# Substitutions in a nanobody against a Hyphomicrobium DUF3572 protein

The starting design was a 123-residue nanobody, modelled with all three CDRs against a largely helical face of a DUF3572 domain-containing protein from an unclassified Hyphomicrobium. All structures and binding outcomes here were computed, and none was checked by experiment.

Target sequence: MCALKADRPKGLTREAAETIAIQAIGFLAEDPNRIGRFMALTGLEPDTLFAGAETAPVQVAVLDYLLSDESLLMVFSGHAALDPPAISAARALLDGAGHGGHD

Starting binder: QVQLVESGGGLAQAGGSLRLSCAASGRFSSYEIDAWFRQPPGKEREFVAAGSRNFVYTYYADSVKGRFTISRDNAKNTVYLQMNSLKPEDTAVYYCAALIPLGGNLPEVKKYWGQGTQVTVSS

The predicted pose of the binder on its target:
Amino acid sequence: MCALKADRPKGLTREAAETIAIQAIGFLAEDPNRIGRFMALTGLEPDTLFAGAETAPVQVAVLDYLLSDESLLMVFSGHAALDPPAISAARALLDGAGHGGHD
Amino acid sequence: QVQLVESGGGLAQAGGSLRLSCAASGRFSSYEIDAWFRQPPGKEREFVAAGSRNFVYTYYADSVKGRFTISRDNAKNTVYLQMNSLKPEDTAVYYCAALIPLGGNLPEVKKYWGQGTQVTVSS
């Protein structure tokens, strides 16, 4: 739910973006069908997913997966109390930060 | 603050069994991921097993698959590693870990490690 506040955030912090991505991993892993489809489509192995959950490649992969599936994206965003644009922004930040930026 | 405390380590014979426990105190996340790692003598820490909050999905390193089982008792907030058919190469300090994403006004991800528990497997 987007709120009209006098004190609107200008952008997403890296910590918030990482939090969103890791919440997404945990969300998928609570349903064996969802996590199974994710791994099959991305080619990520479970050890990479869980042991690498704090890495940008894994975090970007999970957010890309959600962003490509509008129905699943809306379920996740509702459970996590997030706006879908925040999820898109998190993906962009994590990819840019991991590609060439500094933390 | 979350605190993880491992127990259940010790000496075992090859072919034997041990069950490790990881008791957690503190807060939960519906998106928490729990794991076991181990550090063999003189080697780097390596992944052993992981599970989602409700342990609907679990995963194991190839070296322990079929022999080790990760599980959780939600009432006790305790994660277990049941280790069967132990081998000398399973000798290591075993660590539990939790990756806890906290949303809300101050979003952050916390990674917590236990102190470690020694497992020694002799022939």

Numbering runs sequentially along each chain, without an antibody scheme. In CDR1, the binder's Y31 lay against the target's Q23, G26 and F27. CDR2 covered the target's A29, E30, P32 and F50, while CDR3 ran along its A16, T19 and I22 and reached its E54. Each mutant was built on, and compared with, the best design so far, called the template.

## Y31F, P101Y and P107I

Besides its packing, the binder's Y31 hydrogen-bonded to the backbone of target H79. In CDR3, P101 rested on target I22 and Q23, and P107 on target A16 and T19.

Bearing these substitutions, the binder was predicted to bind much less strongly. No reliable pose emerged. Losing the tyrosine hydroxyl or two loop-stiffening prolines could have been responsible.

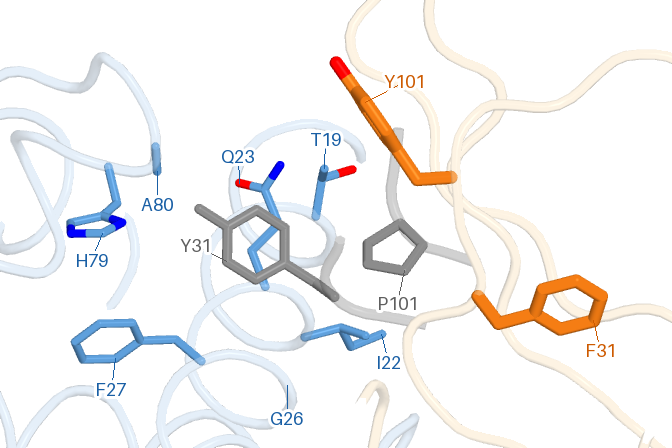
Y31F and P101Y laid onto the template's pose, with old side chains gray, new ones orange and target residues, including I22, Q23 and H79, blue. Each close-up shows one of several predicted models, with close polar atoms joined by dashes; only those that persist from model to model count as bonds in the text.

## D34S

The binder's D34, in CDR1, had no consistent contact with the target.

The predicted hold became far looser, and the model could not place the mutant with confidence. Contacts did not explain this, though the aspartate may have supported the binder's own loops.

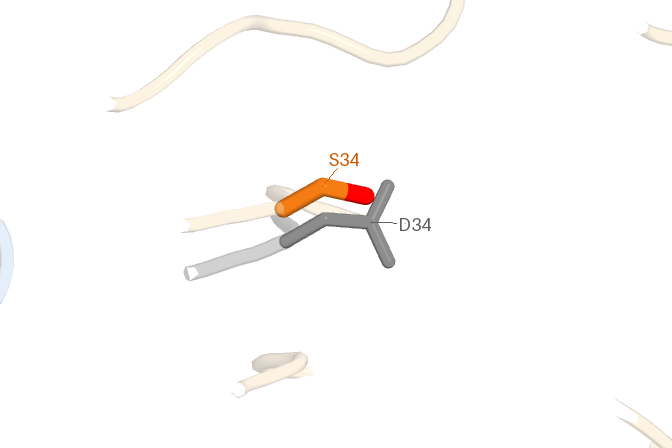
D34S, with no target residue near enough to draw.

## K110R

The binder's K110, in CDR3, also lacked a steady partner on the target.

Compared with the template, K110R was predicted to reduce affinity sharply. It gave no dependable pose despite keeping the charge, and the contacts offered no reason.

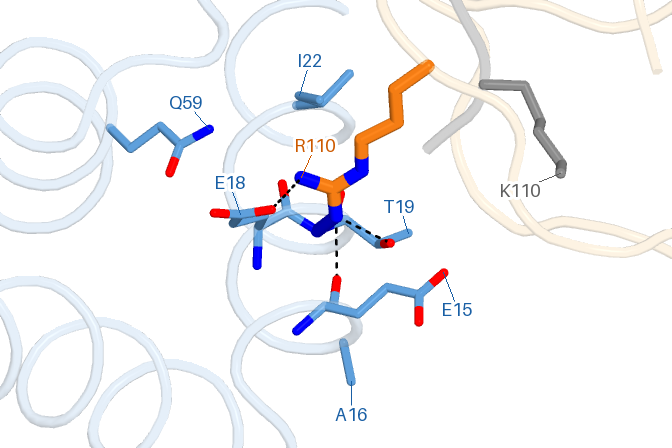
K110R near target E15, E18, T19 and I22.

## L99V

The binder's L99, in CDR3, packed against target I22 and E54.

L99V was computed to be strongly unfavorable, with no convincing placement. The shorter, beta-branched valine may have failed to reach that surface.

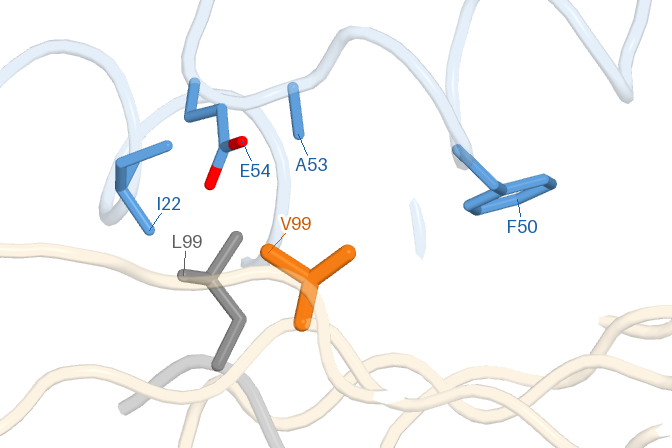
L99V beside target I22, F50, A53 and E54.

## E32Q, N54S and Y57F

The binder's E32, in CDR1, made no lasting contact. In CDR2, N54 grazed target E30, and Y57 lay on target I35, M39 and F50.

This mutant was classed as affinity-enhancing in the prediction and became the template. S54 hydrogen-bonded to target E30 through both backbone and side chain, F57 sat on target P32, and Q32 stayed out of contact. A short hydroxyl donor suits a carboxylate, making serine a plausible contributor, although this mutant could not apportion credit.

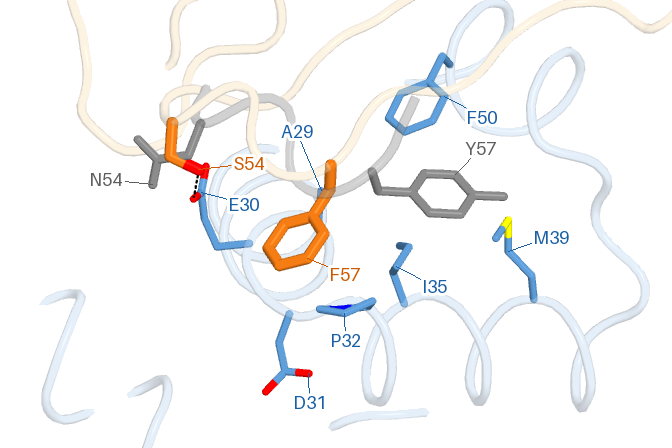
Y57F and N54S near target E30, P32, I35, M39 and F50.

## L102V

The binder's L102, in CDR3, only brushed target T19 and Q23.

Per the model, L102V probably left affinity about the same. V102 made a backbone hydrogen bond to target Q23 without evident benefit, suggesting that either aliphatic side chain would serve. The template kept leucine.

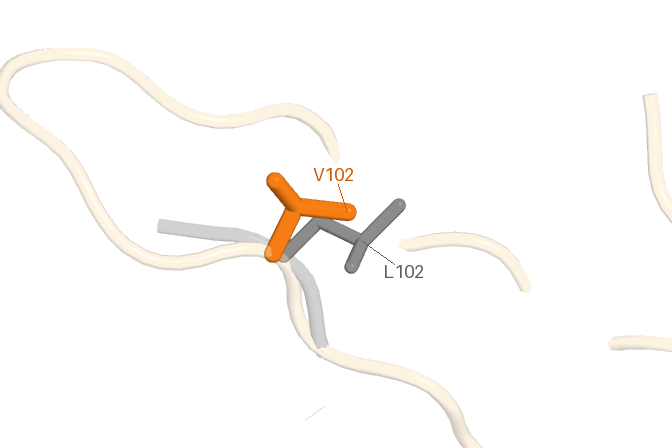
L102V, with no target residue within drawing range.

## K111Y

The binder's K111, in CDR3, packed against target E54 and formed a salt bridge with it.

With K111Y, the binder was predicted to bind more strongly, so this became the template. Y111 still packed on target E54, bonded to it through its own backbone, and hydrogen-bonded to the backbone of target F50. Nearby contacts shifted, with binder F47 gaining target P46 and binder L99 losing target E54. An exposed salt bridge is often worth little, and a rigid ring with a well-placed hydroxyl probably offered more.

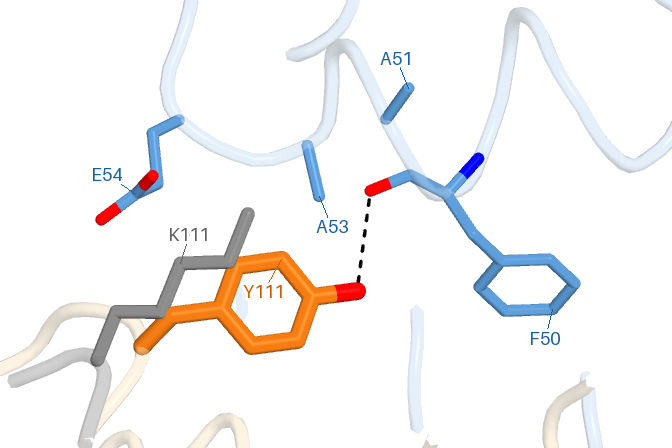
K111Y beside target F50, A51, A53 and E54.

## Y31H, I33L and Y59N

The binder's Y31 now spanned target Q23, G26, F27 and A80, bonding to the backbone at H79 and A80. Binder I33, in CDR1, touched target I25, G26 and F50. Binder Y59, in CDR2, packed on target A29, I35 and F50 and bonded to the A29 backbone.

The modelled hold was far looser, with no trustworthy pose. Shrinking both tyrosines probably removed packing and hydrogen bonds together, though I33L may also have mattered.

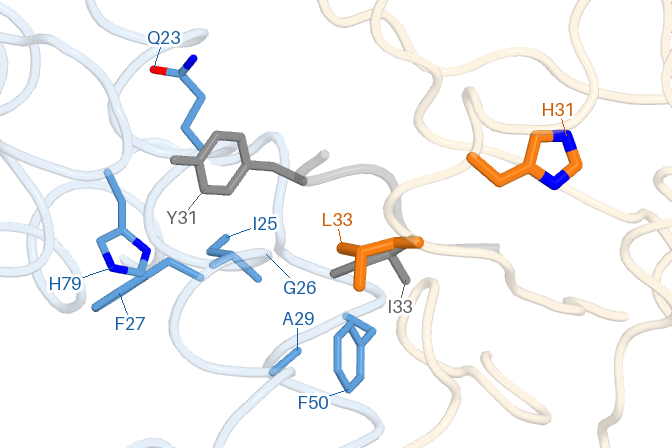
Y31H and I33L laid onto the template's pose near target G26, F27, F50 and H79.

## V56R, V109G and K110R

The binder's V56, in CDR2, had no steady contact. In CDR3, V109 skimmed target E15, T19 and I22, and K110 now leaned on target E54.

Together these were predicted to enhance affinity, and all were carried forward. G109 made a backbone hydrogen bond to target T19, and binder E108 gained packing on target E15. R56 barely reached target E30, as did R110 with target I22 and E54. Glycine may have let the loop approach the helix, while the arginines could have complemented the acidic surface. K110R had fared badly alone on the starting design, so its effect seemed to depend on context or was outweighed here.

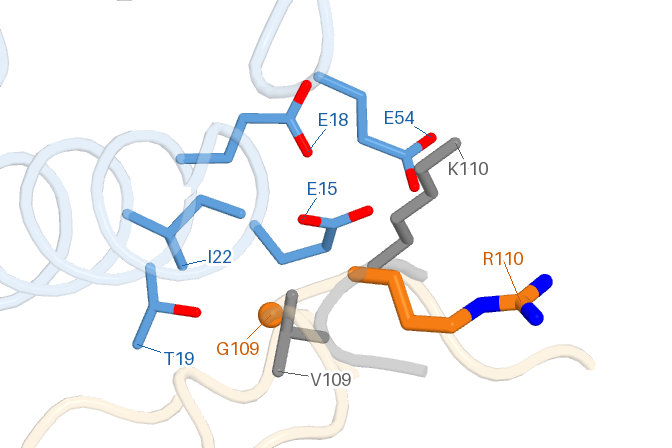
K110R and V109G near target E15, T19, I22 and E54.

## R53G and G103L

The binder's R53, in CDR2, bonded to target E30 through its backbone. G103, in CDR3, made no regular contact.

The pair was computed to be favorable and became the template. G53 kept the backbone bond, and L103 found no partner. Elsewhere, binder Y31 gained a hydrogen bond to target H79, P107 regained target A16, and E108 traded packing on target E15 for a backbone bond to T19. The benefit may have come indirectly through loop shape, from either substitution.

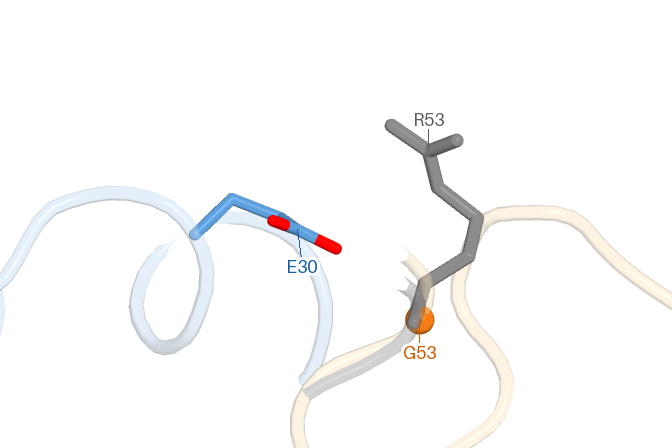
R53G beside target E30.

## S52T

The binder's S52, in CDR2, packed on target A29 and E30 and hydrogen-bonded to E30.

The prediction classed S52T as severely affinity-reducing. T52 kept the hydrogen bond and the A29 contact but stopped packing on E30, and binder I33 lost target G26. The added methyl probably crowded a snug site.

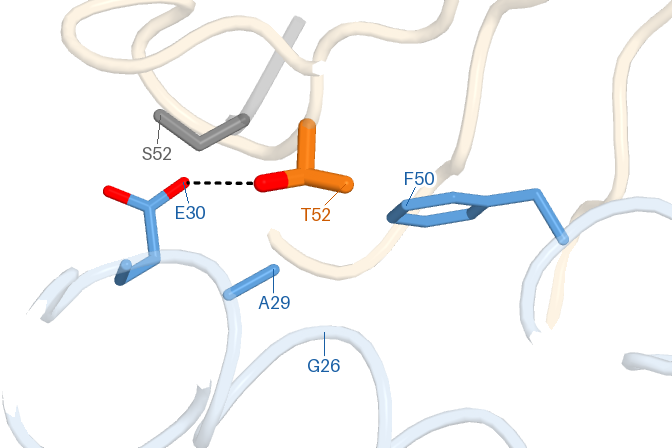
S52T among target G26, A29, E30 and F50.

## S30R, A50I and G53I

The binder's S30, in CDR1, grazed target E30. In CDR2, its A50 lay against target F50, and G53 made the backbone bond to target E30.

Per the model, this combination probably lowered affinity. The pose shifted: R30 packed on and bonded to target H79, I50 touched target P46 and F50, and I53 added packing on target E30. However, binder framework residue F37 lost target A51, and F47 lost target P46 and F50. The added bulk may have pried the framework away, costing more than the new contacts returned.

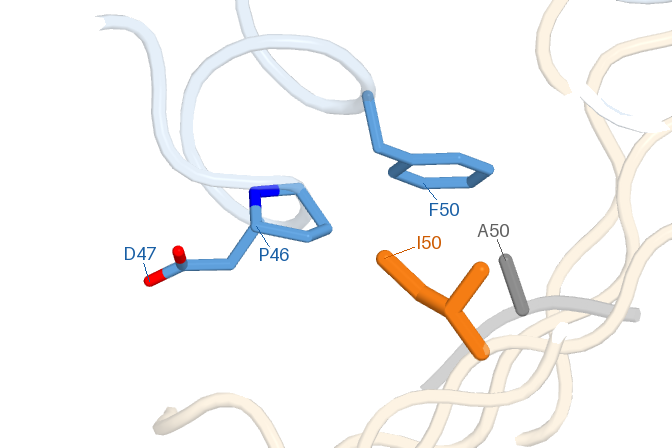
A50I near target P46, D47 and F50.

## S54N

The binder's S54 held target E30 through backbone and side chain, and this substitution restored the original asparagine.

Bearing S54N, the binder was expected to bind far less strongly. N54 made no steady contact, binder S52 lost its bond to target E30, and binder Y59 lost its packing on target A29. This isolated the value of serine in this template, where it apparently helped seat the neighboring residues too.

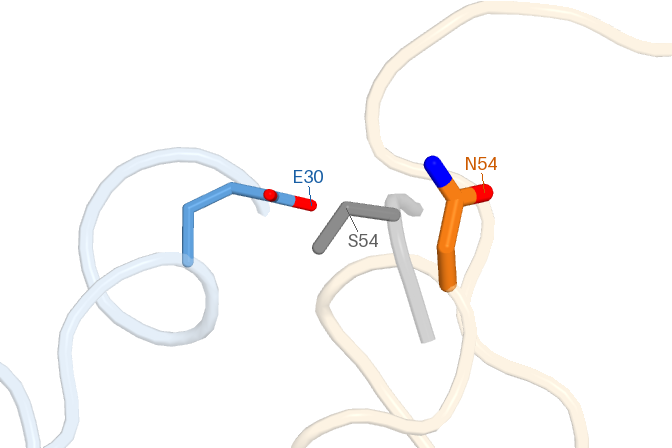
S54N beside target E30.

## I33K, S54Y and L99I

The binder's I33 touched target G26 and F50, S54 bonded to target E30, and L99 now packed on target I22 and A53.

The predicted hold loosened greatly, leaving no credible pose. A charge in a nonpolar patch, a ring in serine's place and beta-branching at binder position 99 were all plausible causes.

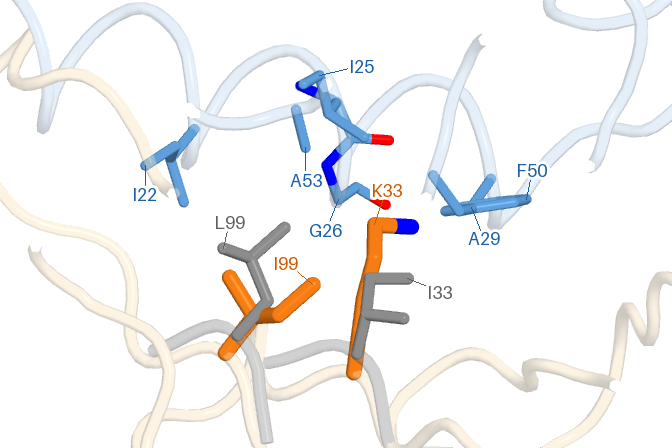
I33K and L99I laid onto the template's pose near target I22, G26, F50 and A53.

## A50P, S52T and L102F

The binder's A50 contacted target F50, S52 engaged target A29 and E30, and L102 rested on target T19.

Relative to the template, this mutant was predicted to lose much of its affinity, and its placement was uncertain. S52T alone had been costly, and proline may also have distorted the strand entering CDR2. Little could be concluded about L102F.

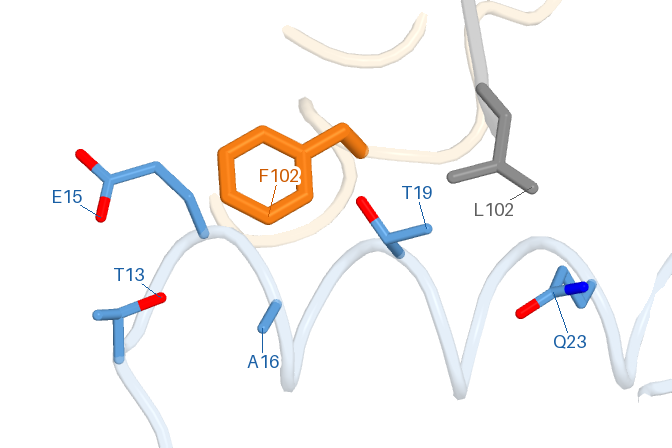
L102F laid onto the template's pose near target A16, T19 and Q23.

## S52T, S54T and P101S

Both binder serines bonded to target E30. Binder P101 packed on target I22 and Q23 and made a backbone bond to T19.

The trio was computed to be highly unfavorable. T52 kept only target A29, T54 scarcely touched target E30, and S101 kept only target Q23. Binder Y31 also came off target Q23, G26 and F27. Branched side chains probably spoiled the fit around the glutamate, while losing proline may have loosened CDR3.

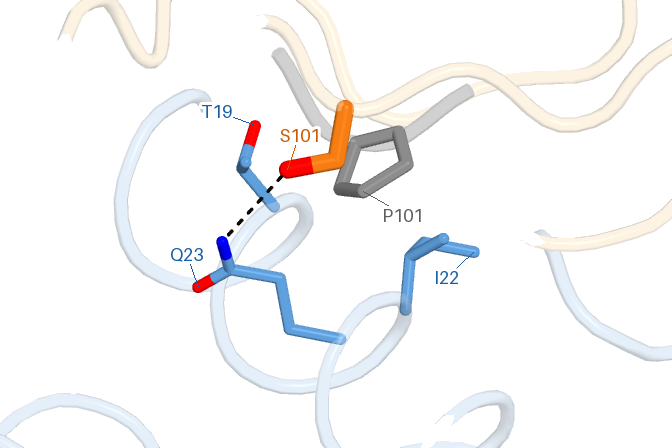
P101S beside target T19, I22 and Q23.

## Y31R, I33P and L99F

The binder's Y31 packed on target Q23, G26, F27 and H79 and bonded to H79. Binder I33 touched target G26 and F50, and L99 touched target I22 and A53.

The model classed this mutant as strongly affinity-reducing and settled on no pose. Three packing residues changed shape at once, so none could be blamed individually.

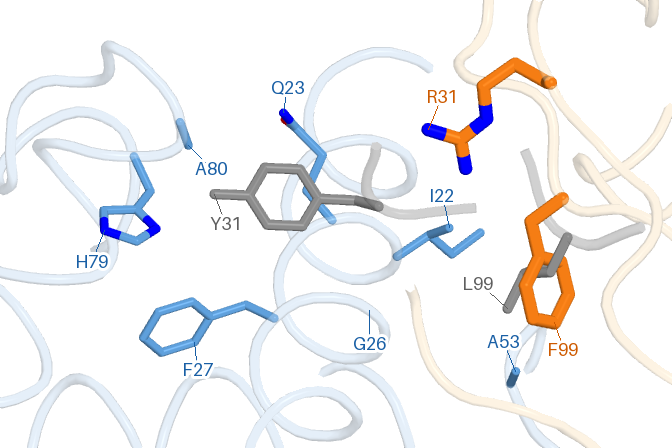
Y31R and L99F laid onto the template's pose near target I22, F27, A53 and H79.

## A50M and Y59L

The binder's A50 and Y59 both touched target F50. Y59 also packed on target A29 and I35 and bonded to the A29 backbone.

Per the model, the pair probably lowered affinity a great deal. M50 kept target F50, but the pose moved and L59 touched only target P46. Despite some new packing, binder Y31 lost its bond to target H79, F37 lost target A51, and F47 lost target P46. Leucine could not supply tyrosine's hydrogen bond, and bulk at binder position 50 may again have displaced the interface.

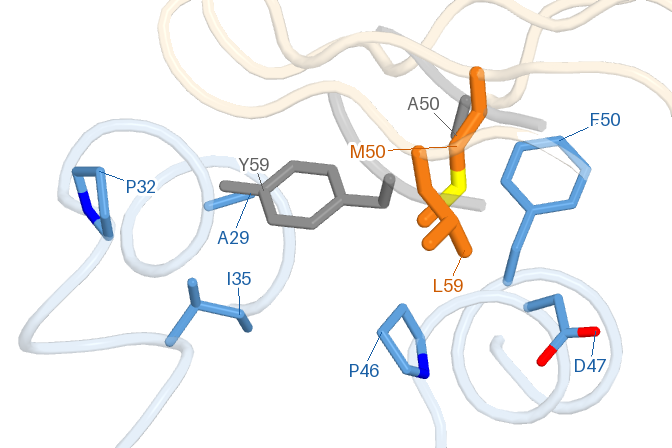
Y59L and A50M near target A29, I35, P46 and F50.

## P107M and G109Y

The binder's P107 sat on target A16 and T19, and G109 made a backbone bond to T19.

With these substitutions, the binder was predicted to bind much more weakly. M107 had no stable contact, Y109 packed on target I22, and the backbone bonds from binder positions 101, 108 and 109 to target T19 all disappeared. Proline and glycine had probably shaped the turn that made those bonds possible.

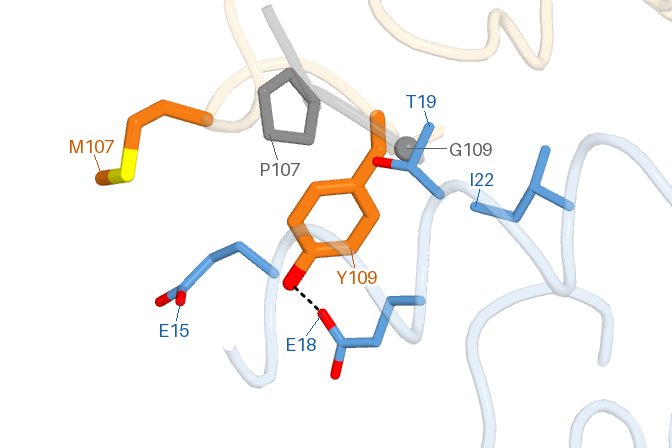
P107M and G109Y near target E15, T19 and I22, with the old binder laid onto the new pose.

## What this target wants from a binder

The best design was the template established by R53G and G103L, which also carried E32Q, N54S, V56R, Y57F, V109G, K110R and K111Y. It had a confidently modelled interface and was predicted to bind far better than the start.

Final binder: QVQLVESGGGLAQAGGSLRLSCAASGRFSSYQIDAWFRQPPGKEREFVAAGSGSFRFTYYADSVKGRFTISRDNAKNTVYLQMNSLKPEDTAVYYCAALIPLLGNLPEGRYYWGQGTQVTVSS

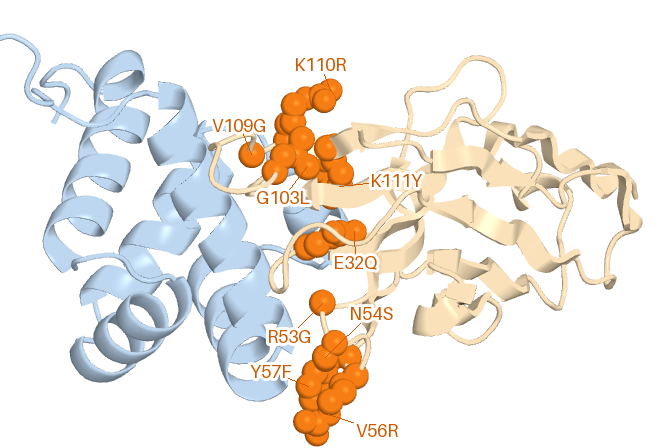
The final complex, with the target pale blue, the binder pale orange and side chains that differ from the start as orange spheres.

The predictions favored a compact, hydrogen-bonding CDR2 around target E30, made of binder S52, G53 and S54. Single substitutions supported both serines. Target T19 was best served by the CDR3 backbone, in a loop containing P101, P107 and G109, with binder L99 covering the nearby target I22.

Around target F50, the favored arrangement was a small binder A50 among the nonpolar I33 and F47. Binder tyrosines at 31, 59 and 111 combined packing with hydrogen bonds to target H79, A29 and F50, respectively. Of these, only Y111 was tested alone, and the evidence for Y31, Y59, A50 and the prolines came from combined substitutions.

The predictions argued against threonine at binder position 52, anything larger than serine at 54, bulk at 50, valine at 99, and replacing the prolines or glycine that framed target T19. Even D34, away from the contacts, did not tolerate serine in the starting design. Overall, they favored small residues where the backbone approaches the target, and tyrosines where a ring can pack while its hydroxyl finds a partner.